How does an antibody hold a surface where greasy side chains lie among charges of both signs? This site on a PqqD family protein from an unclassified Rathayibacter is largely helical, with exposed leucines flanked by arginines and acidic residues, and with loop backbone at its edges. Every structure and binding effect described here comes from computation, with nothing measured.

The target sequence is: MRADTRRLRWRRHPDTAFVDVRGRILVLPLTPSPMSSPYAMQASVAEAWRVLAADAQDFTDIAERLALLHGVAADTIVDDLERMLTEMEKLMLVESLR

The starting antibody Fv is: VH: EVQLVQSGAEVKKPGSSVKVSCKASGGTSNFYVISWVRQAPGQGLEWMGGISILFGTTNYAQKFQGRVTITADESTSTAYMELSSLRSEDTAVYYCARIDVYGDGKDIPSWGQGTLVTVSS VL: NFMLTQPHSVSESPGKTVTISCTRSSGSIGSHLLYWYQQRPGSAPTTVIYRGNKRPSGVPDRFSGSIDSSSNSASLTISGLKTEDEADYYCQSYDSSLRTWVFGGGTKLTVL

Here is the predicted structure of the unmutated complex.
Amino acid sequence: MRADTRRLRWRRHPDTAFVDVRGRILVLPLTPSPMSSPYAMQASVAEAWRVLAADAQDFTDIAERLALLHGVAADTIVDDLERMLTEMEKLMLVESLR
Amino acid sequence: EVQLVQSGAEVKKPGSSVKVSCKASGGTSNFYVISWVRQAPGQGLEWMGGISILFGTTNYAQKFQGRVTITADESTSTAYMELSSLRSEDTAVYYCARIDVYGDGKDIPSWGQGTLVTVSS
Amino acid sequence: NFMLTQPHSVSESPGKTVTISCTRSSGSIGSHLLYWYQQRPGSAPTTVIYRGNKRPSGVPDRFSGSIDSSSNSASLTISGLKTEDEADYYCQSYDSSLRTWVFGGGTKLTVL
């Protein structure tokens, strides 16, 4: 799982809408399902969301952009980023691509 | 489109300090970093240091550690670079450059126009 | 720290193709936060390649970037050379472990 996660490319799920309101990201999956509900994101999860785009990025690119923003080494970011992307994928908020 | 406008040229005496400003316009977020880069006459580009605007985290090139201070004022979208204990070798054009990390996956640097600092007695 | 080594100068005729190399001395060169800049005399640098091989809007498609991991180098290739391409070209890389930006020494491109 971890090796696969870090070898994938990641993007915002195409069927989401969101608003970025100072300090919070509010995201709604647009596809009707039992799992369709709004989500609120704060802190590090909101930061990761803000670095994601509609176009896919390599995991390492995302990690380095977050590391640049925080002024830290990228290897201090990767474990948390992997967890956040995996959780957001379970909620259909992000999508992984080979 | 982000535009960066720097303060005007300066003439300084050895031993003094200079503070150059870099004002951003057109940006949509505070998810960016500012780098300061200098270029002595006829020479290449040299990175001096940078600041993350959101977190205020600074990093400096070892060569300039102790002489350079980089700051930012979020309310005016302005970054500053102060170089102290000036010597003739510090005569250069000083550039700011901005990299945005918010959205779309584009982290393309925008460059200021440059500020000539001349150090002469 | 690592160094980025570029040829000091390259020259080629209009309409031809030139390749400028950028070799990293230690650690693996990667495409993330890897840039190429063009600088004409008296002007600020402008970005012609980001993330190793991508072009900003407005940069002609005759500019291309690539990474060769076997030689630990990046390359800027300019095809269909024009006299307006005569400039200095710099590569730049970020080391997120050391939080250091490094520029190559620069390459003067002459279009004869």
């Amino acid at each position: 799982m971890r090796a696969d996660t870090r070898r994938l490319r990641w993007r915002r799920h195409p069927d989401t809408a969101f608003v970025d309101v100072r300090g919070r990201i509010l995201v709604l999956p647009l596809t009707p399902s039992p799992m369709s509900s709004p989500y609120a994101m704060q802190a590090s999860v909101a930061e990761a969301w803000r670095v994601l785009a509609a176009d896919a990025q390599d995991f390492t690119d995302i990690a380095e952009r977050l590391a640049l923003l925080h002024g830290v080494a990228a290897d201090t970011i990767v474990d948390d980023l992997e967890r956040m992307l995996t959780e957001m994928e379970k909620l259909m908020l992000v999508e992984s691509l080979r | 489109e982000v535009q960066l406008v720097q303060s005007g040229a300066e003439v300084k005496k050895p031993g003094s300090s200079v503070k150059v400003s870099c004002k951003a316009s057109g940006g949509t977020s505070n998810f960016y970093v500012i780098s300061w880069v200098r270029q002595a006459p006829g020479q290449g580009l040299e990175w001096m240091g940078g600041i993350s605007i959101l977190f205020g985290t600074t990093n400096y090139a070892q060569k300039f550690q102790g002489r350079v201070t980089i700051t930012a004022d979020e309310s005016t979208s302005t970054a500053y670079m102060e170089l102290s204990s000036l010597r003739s070798e510090d005569t250069a054009v000083y550039y700011c450059a901005r990299i945005d990390v918010y959205g779309d996956g584009k982290d393309i640097p925008s460059w200021g126009q440059g500020t000539l600092v001349t150090v002469s007695s | 720290n690592f160094m980025l080594t570029q040829p000091h100068s390259v020259s080629e005729s209009p309409g031809k193709t030139v390749t400028i190399s950028c070799t990293r001395s230690s650690g693996s060169i990667g495409s993330h936060l890897l840039y190429w800049y063009q600088q004409r005399p008296g002007s600020a640098p402008t970005t012609v390649i980001y993330r190793g091989n991508k072009r900003p809007s407005g940069v002609p498609d005759r500019f291309s970037g690539s990474i060769d991991s076997s030689s630990n180098s990046a390359s800027l290739t300019i095809s269909g050379l024009k006299t307006e391409d005569e400039a200095d070209y710099y590569c730049q890389s970020y080391d997120s472990s050391l939080r250091t930006w490094v520029f190559g020494g620069g390459t003067k491109l002459t279009v004869l």

Residues are numbered sequentially along each chain, without an antibody numbering scheme. At the outset, loops from both chains surround target Leu68 and Leu69, while heavy-chain Asp107 forms a salt bridge with target Arg65. Each step alters the baseline, meaning the best design so far, and is judged against it.

The first step is heavy-chain Phe55Tyr in CDR-H2, where the phenylalanine rests against target Leu69 and His70. Predicted affinity is higher, and the variant becomes the baseline. Tyrosine keeps the His70 contact and trades Leu69 for target Glu47, to which it hydrogen-bonds. Giving that carboxylate a donor probably explains the gain, which comes despite a lost bond between light-chain His32 and target Glu64.

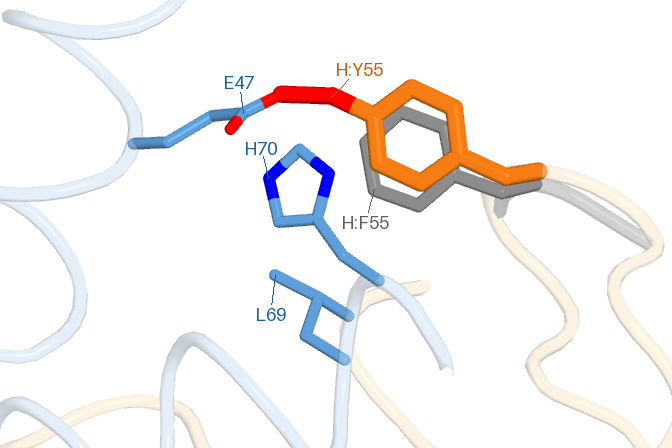
Heavy-chain Phe55Tyr, with the old side chain in gray, the new one in orange, and target Glu47, Leu69 and His70 in blue. Here and below, any dashes link polar atoms that lie close in one sampled model; the description keeps to bonds found in a majority of the models.

Next comes light-chain Tyr94Phe in CDR-L3, which removes the hydroxyl from a ring lying against target Leu68. The variant underperforms in silico, so tyrosine stays. Phenylalanine still meets Leu68, but heavy-chain Thr57 loses target His70 and Gly71, and heavy-chain Asp104 loses its salt bridge to target Arg12. These distant losses may outweigh contacts gained elsewhere; the local packing offers no explanation.

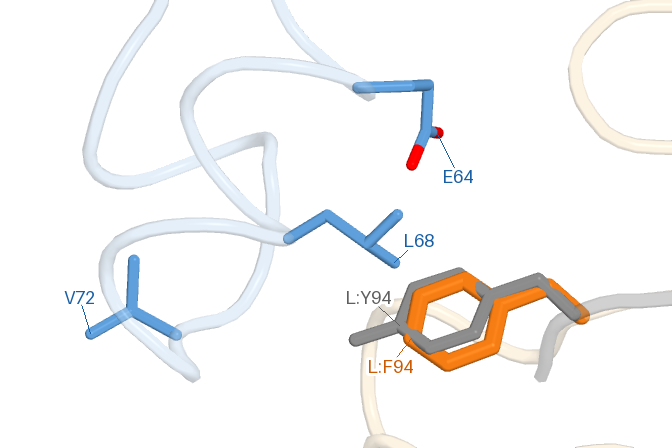
Light-chain Tyr94Phe beside target Glu64, Leu68 and Val72.

Light-chain Arg51Gln, in CDR-L2, removes a positive charge that sits near the likewise positive target Arg65. The modelled interaction is essentially unchanged, and the baseline keeps arginine. Glutamine only grazes Arg65. Apparently the repulsion costs little, or relieving it is not enough without a useful contact in its place.

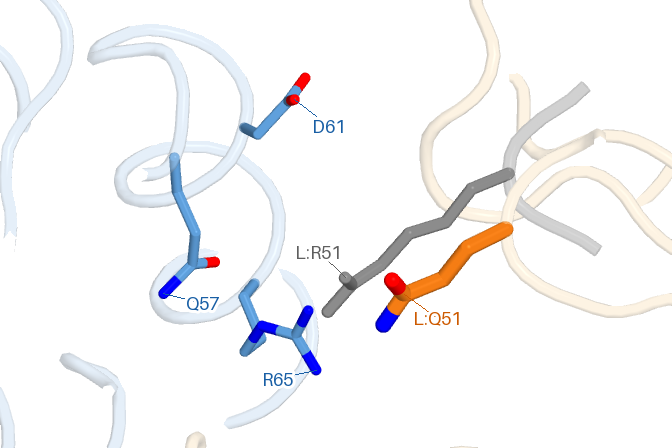
Light-chain Arg51Gln with target Gln57, Asp61 and Arg65.

In CDR-H3, heavy-chain Asp104Ile replaces an aspartate that forms a salt bridge with target Arg12, touches Ala53 and hydrogen-bonds to the backbone of Ala54. Predicted affinity is lower, and the swap is dropped. Isoleucine lies against target Ala53 and Asp55, but a hydrocarbon side chain can supply neither polar link. Neighboring heavy-chain Tyr102 and Gly103 also lose their hydrogen bonds to the target, suggesting that the aspartate helps position the loop.

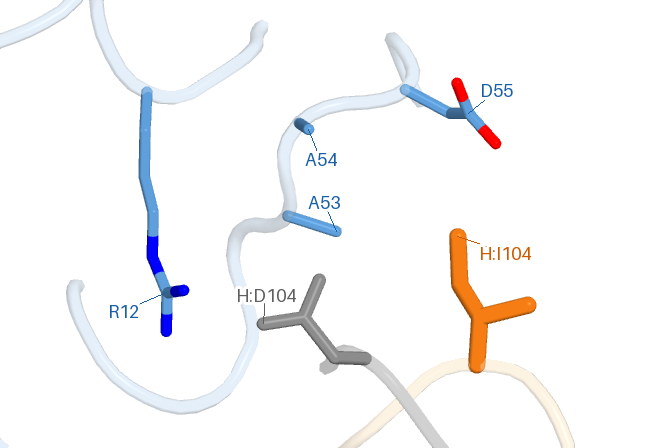
Heavy-chain Asp104Ile among target Arg12, Ala53, Ala54 and Asp55.

Light-chain His32Ser shrinks a CDR-L1 residue that contacts target Asp61 and Glu64. The modelled interaction gets stronger, and serine is carried forward. It still touches Asp61 and now hydrogen-bonds to target Arg65 through both its backbone and its hydroxyl. Light-chain Leu33 also reaches Arg65, and heavy-chain Phe31 gains target Val51, although heavy-chain Tyr102 loses its bond to target Asp20. A smaller polar residue plausibly lets the loop settle against the arginine.

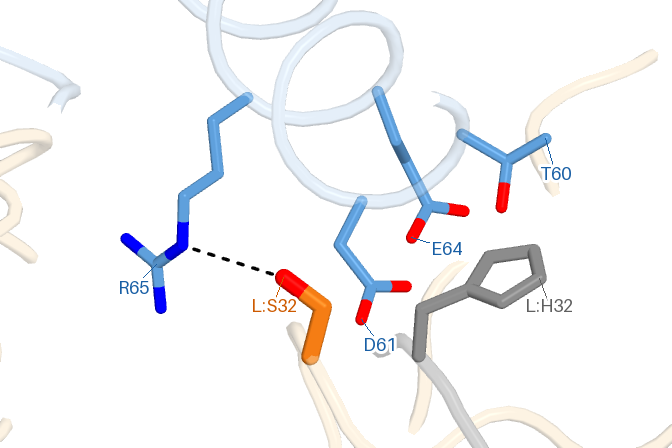
Light-chain His32Ser near target Asp61, Glu64 and Arg65.

Light-chain Arg51Tyr puts an aromatic ring in place of the arginine that still lies near target Arg65. This variant underperforms in silico and is set aside. Tyrosine leans on Arg65 and hydrogen-bonds to it, but light-chain Ser32 loses its own bonds to that residue. The new contact seems to displace a more useful one, a reminder to check what a swap does to its neighbors.

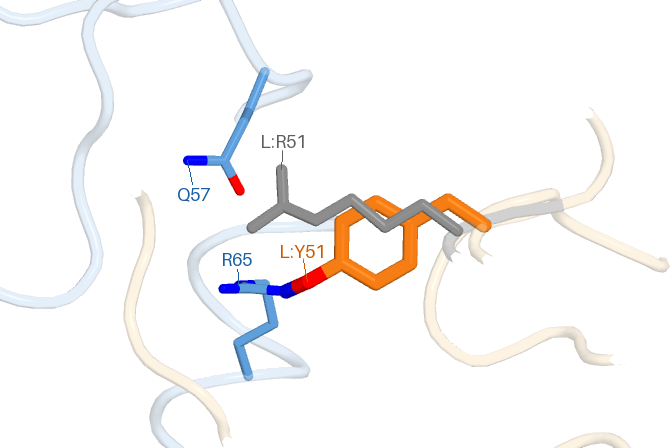
Light-chain Arg51Tyr with target Gln57 and Arg65.

The following step combines heavy-chain Tyr55Lys with light-chain Arg99Ser in CDR-L3. The tyrosine hydrogen-bonds to target Glu47 and also touches Leu69 and His70, while the arginine rests on target Val72. The pair outperforms the baseline in silico, and both swaps are kept.

Lysine forms a salt bridge with Glu47 and retains His70, and serine hydrogen-bonds to the Val72 backbone. Further bonds to the target's backbone appear, from heavy-chain Asn59 to Gly71 and from light-chain Ser96 to Ala74. Charge pairing and a closer fit along this target loop may both help, but their shares cannot be separated.

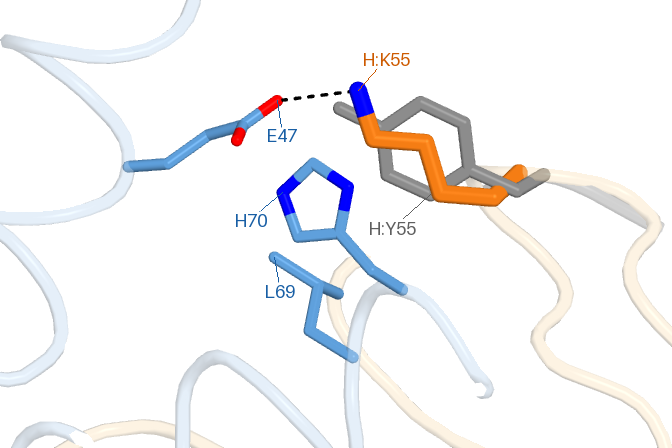
Heavy-chain Tyr55Lys beside target Glu47, Leu69 and His70.

Light-chain Ser32Asn exchanges the serine that touches target Asp61 and bonds to Arg65 for a somewhat larger amide. Predicted affinity holds about level, so serine remains. Asparagine preserves the bonds to Arg65 and adds others to target Glu64 and the Asp61 backbone. Extra hydrogen bonds need not pay, perhaps because the groups involved must give up water to form them.

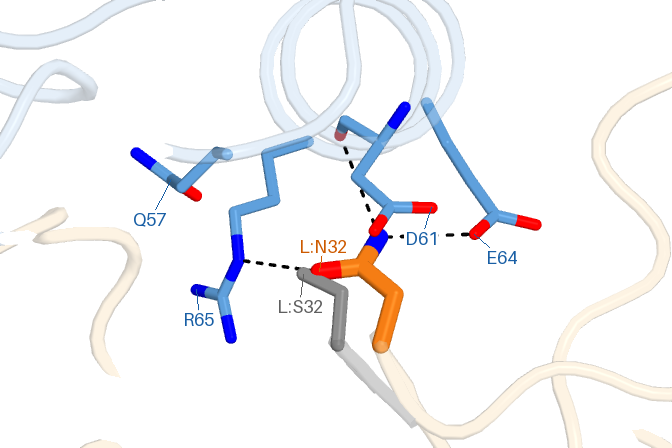
Light-chain Ser32Asn among target Gln57, Asp61, Glu64 and Arg65.

Heavy-chain Val101Lys alters a CDR-H3 valine that nestles against target Arg65 and Leu69, with its backbone bonded to Arg65. The modelled interaction gets much weaker, and valine is retained. Lysine reaches target Leu68 as well as Leu69 and Arg65, but brings a positive charge close to the arginine, which loses its bonds to light-chain Ser32. Repulsion and the cost of burying a charge beside leucines are the likely causes.

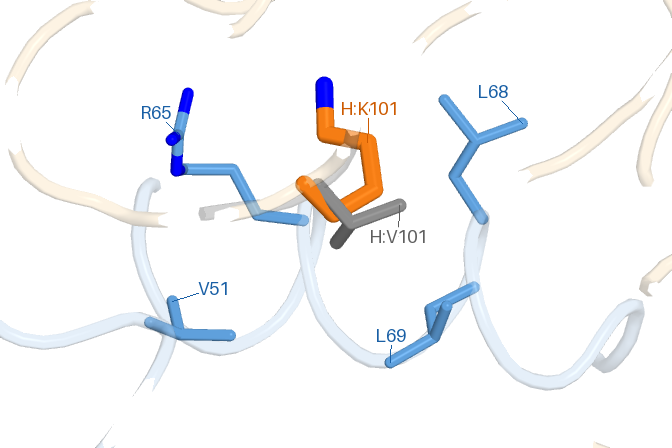
Heavy-chain Val101Lys with target Val51, Arg65, Leu68 and Leu69.

Heavy-chain Asp104Ser puts a small, neutral polar residue where aspartate engages target Arg12, Ala53 and the Ala54 backbone. Predicted affinity is far lower, and the baseline stands. Serine merely brushes target Leu52 and Ala53, with the salt bridge and the bond to Ala54 gone. Since isoleucine also falls short here, the position probably depends on the carboxylate itself.

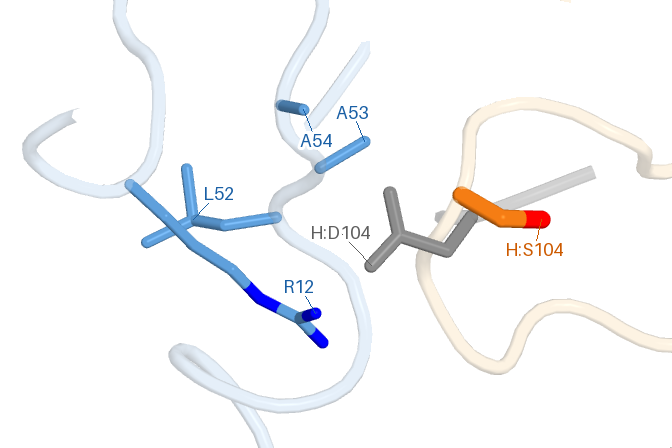
Heavy-chain Asp104Ser near target Arg12, Leu52, Ala53 and Ala54.

In CDR-H1, heavy-chain Phe31Arg replaces a ring that contacts target Glu47, Arg50, Val51 and Leu69. The variant performs about as well as the baseline in silico and is not adopted. Arginine keeps only Arg50 and Leu69, and places like charges close together. Its long aliphatic stem may stand in for part of the ring, though the contacts do not fully explain the tolerance.

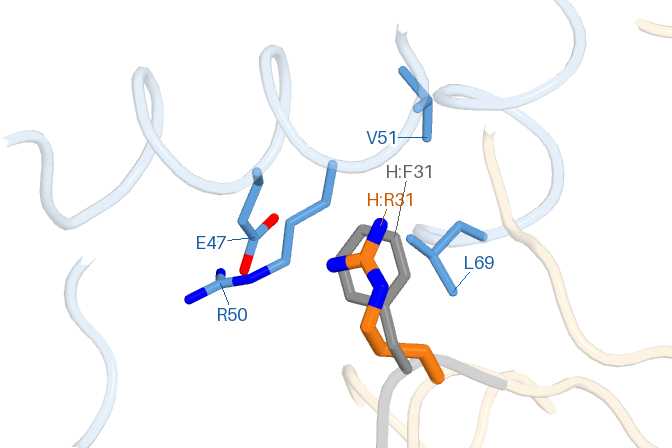
Heavy-chain Phe31Arg with target Glu47, Arg50, Val51 and Leu69.

Light-chain Tyr94Gly removes a side chain that now lies against target Glu64 and Leu68. The modelled interaction gets weaker, so tyrosine is kept. Glycine makes no lasting contact, and heavy-chain Asp104 loses its polar links to the target. Lost packing probably matters, but the phenylalanine result suggests that the hydroxyl is needed along with the ring.

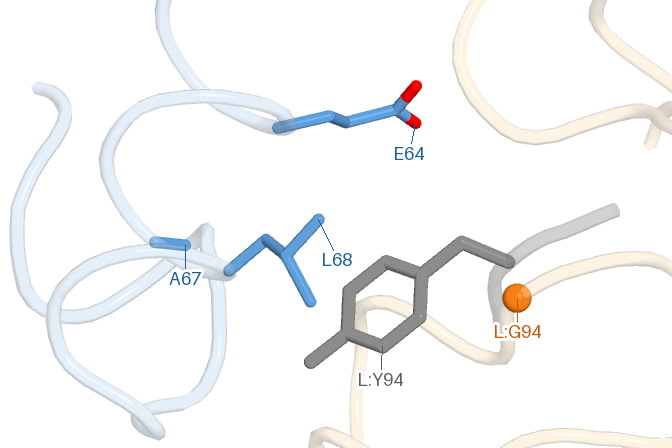
Light-chain Tyr94Gly beside target Glu64, Ala67 and Leu68.

Light-chain Ser99Tyr enlarges the residue that hydrogen-bonds to the backbone of target Val72. The result is a lower predicted affinity, and serine stays. Tyrosine spreads over target Gly71, Val72 and Ala73 without making that bond, and heavy-chain Asn59 loses its bond to Gly71. This exposed backbone appears better served by a short hydrogen-bonding partner than by a bulky cover.

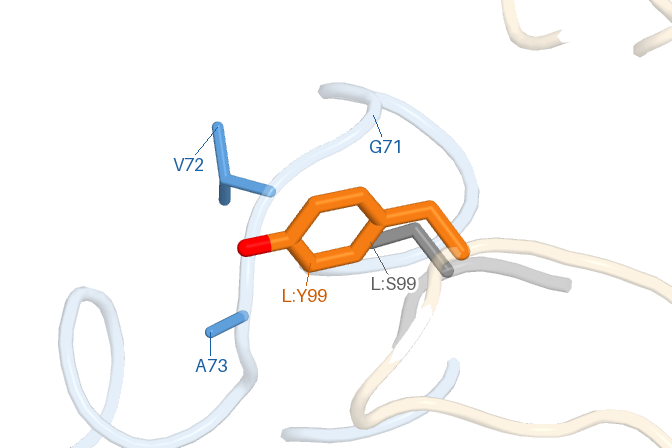
Light-chain Ser99Tyr along target Gly71, Val72 and Ala73.

Another step pairs heavy-chain Leu54Lys in CDR-H2 with heavy-chain Asp100Arg in CDR-H3. The leucine sits against target Glu47 and Leu69, while the aspartate only just reaches target Arg65. Together they underperform in silico, and neither is kept. Lysine scarcely meets Glu47, arginine finds no stable partner, and heavy-chain Asp104 loses target Ala53 and Ala54. Uncovering Leu69 or adding positive charge near Arg65 could each be responsible.

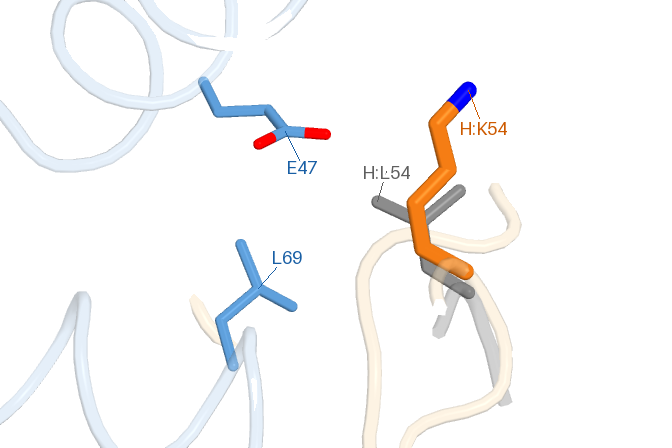
Heavy-chain Leu54Lys with target Glu47 and Leu69.

Heavy-chain Asp100Gln, made alone, neutralizes the same aspartate at the fringe of target Arg65. The modelled interaction stays much the same, leaving the baseline as it is. Glutamine's contact with Arg65 is equally marginal. The negative charge therefore seems dispensable, although this does not show whether an arginine would be tolerated.

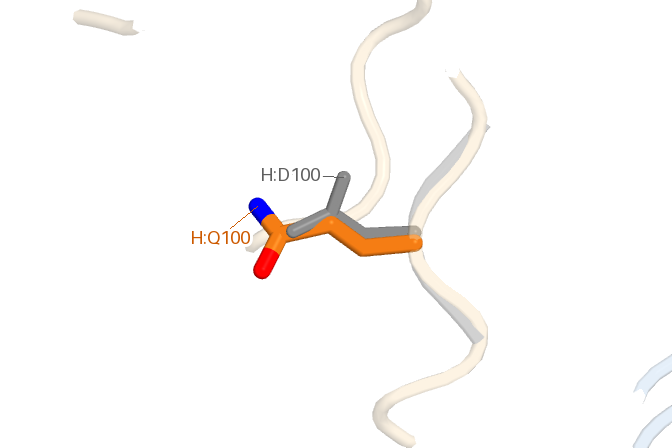
Heavy-chain Asp100Gln, with no target residue near enough to draw.

Heavy-chain Asn59Thr in CDR-H2 comes together with light-chain Ser96Trp in CDR-L3. The asparagine bonds to the backbone of target Gly71, and the serine touches target Glu64 and shares a backbone hydrogen bond with Ala74. Predicted affinity is lower, and both swaps are discarded. Threonine touches Gly71 without bonding to it. Tryptophan keeps the serine's contacts and adds packing against Ala74, while light-chain Tyr94 loses Glu64. The missing bond or crowding by the large ring may be at fault.

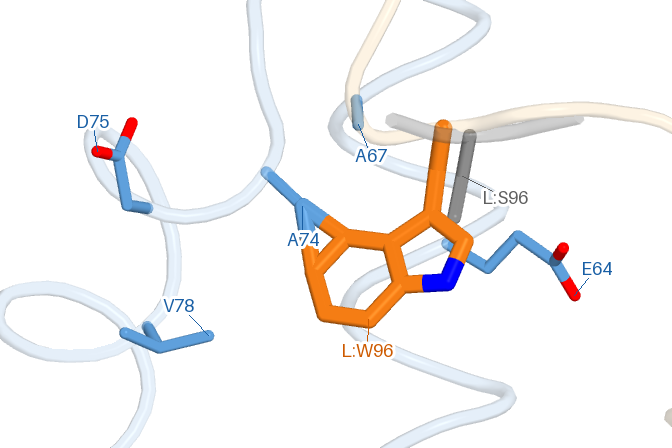
Light-chain Ser96Trp near target Glu64, Ala67, Ala74, Asp75 and Val78.

The best design overall carries heavy-chain Phe55Lys, reached by way of tyrosine, with light-chain His32Ser and Arg99Ser. Its predicted affinity is far higher than that of the start, and its interface is modelled with confidence.

Its sequence is: VH: EVQLVQSGAEVKKPGSSVKVSCKASGGTSNFYVISWVRQAPGQGLEWMGGISILKGTTNYAQKFQGRVTITADESTSTAYMELSSLRSEDTAVYYCARIDVYGDGKDIPSWGQGTLVTVSS VL: NFMLTQPHSVSESPGKTVTISCTRSSGSIGSSLLYWYQQRPGSAPTTVIYRGNKRPSGVPDRFSGSIDSSSNSASLTISGLKTEDEADYYCQSYDSSLSTWVFGGGTKLTVL

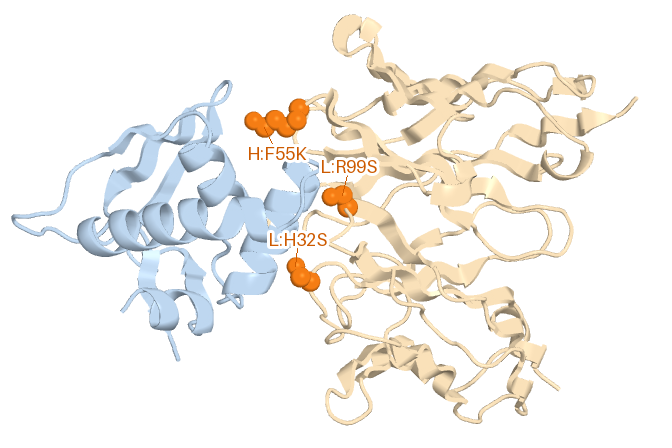
The whole complex, with the target in pale blue, the antibody in pale orange, and side chains that differ from the start as orange spheres.

For this target, the predictions favor a hydrophobic center ringed by well-matched polar partners. Heavy-chain Phe31, Val33, Leu54 and Val101 and light-chain Leu33, Tyr94 and Trp101 cover target Leu68 and Leu69, with tyrosine preferred at light-chain position 94. Around them, the favored pattern is an aspartate at heavy-chain 104 for target Arg12, a hydrogen-bond donor or positive charge at heavy-chain 55 for target Glu47, and a small polar residue at light-chain 32, which joins heavy-chain Asp107 in holding target Arg65. Short polar residues at heavy-chain 59 and light-chain 96 and 99 suit the target backbone from Gly71 to Ala74.

There is some latitude at heavy-chain 31 and 100. The predictions argue against a positive charge at heavy-chain 101, loss of the carboxylate at heavy-chain 104, and bulky rings at light-chain 51 or 99 that add contact at the expense of existing hydrogen bonds.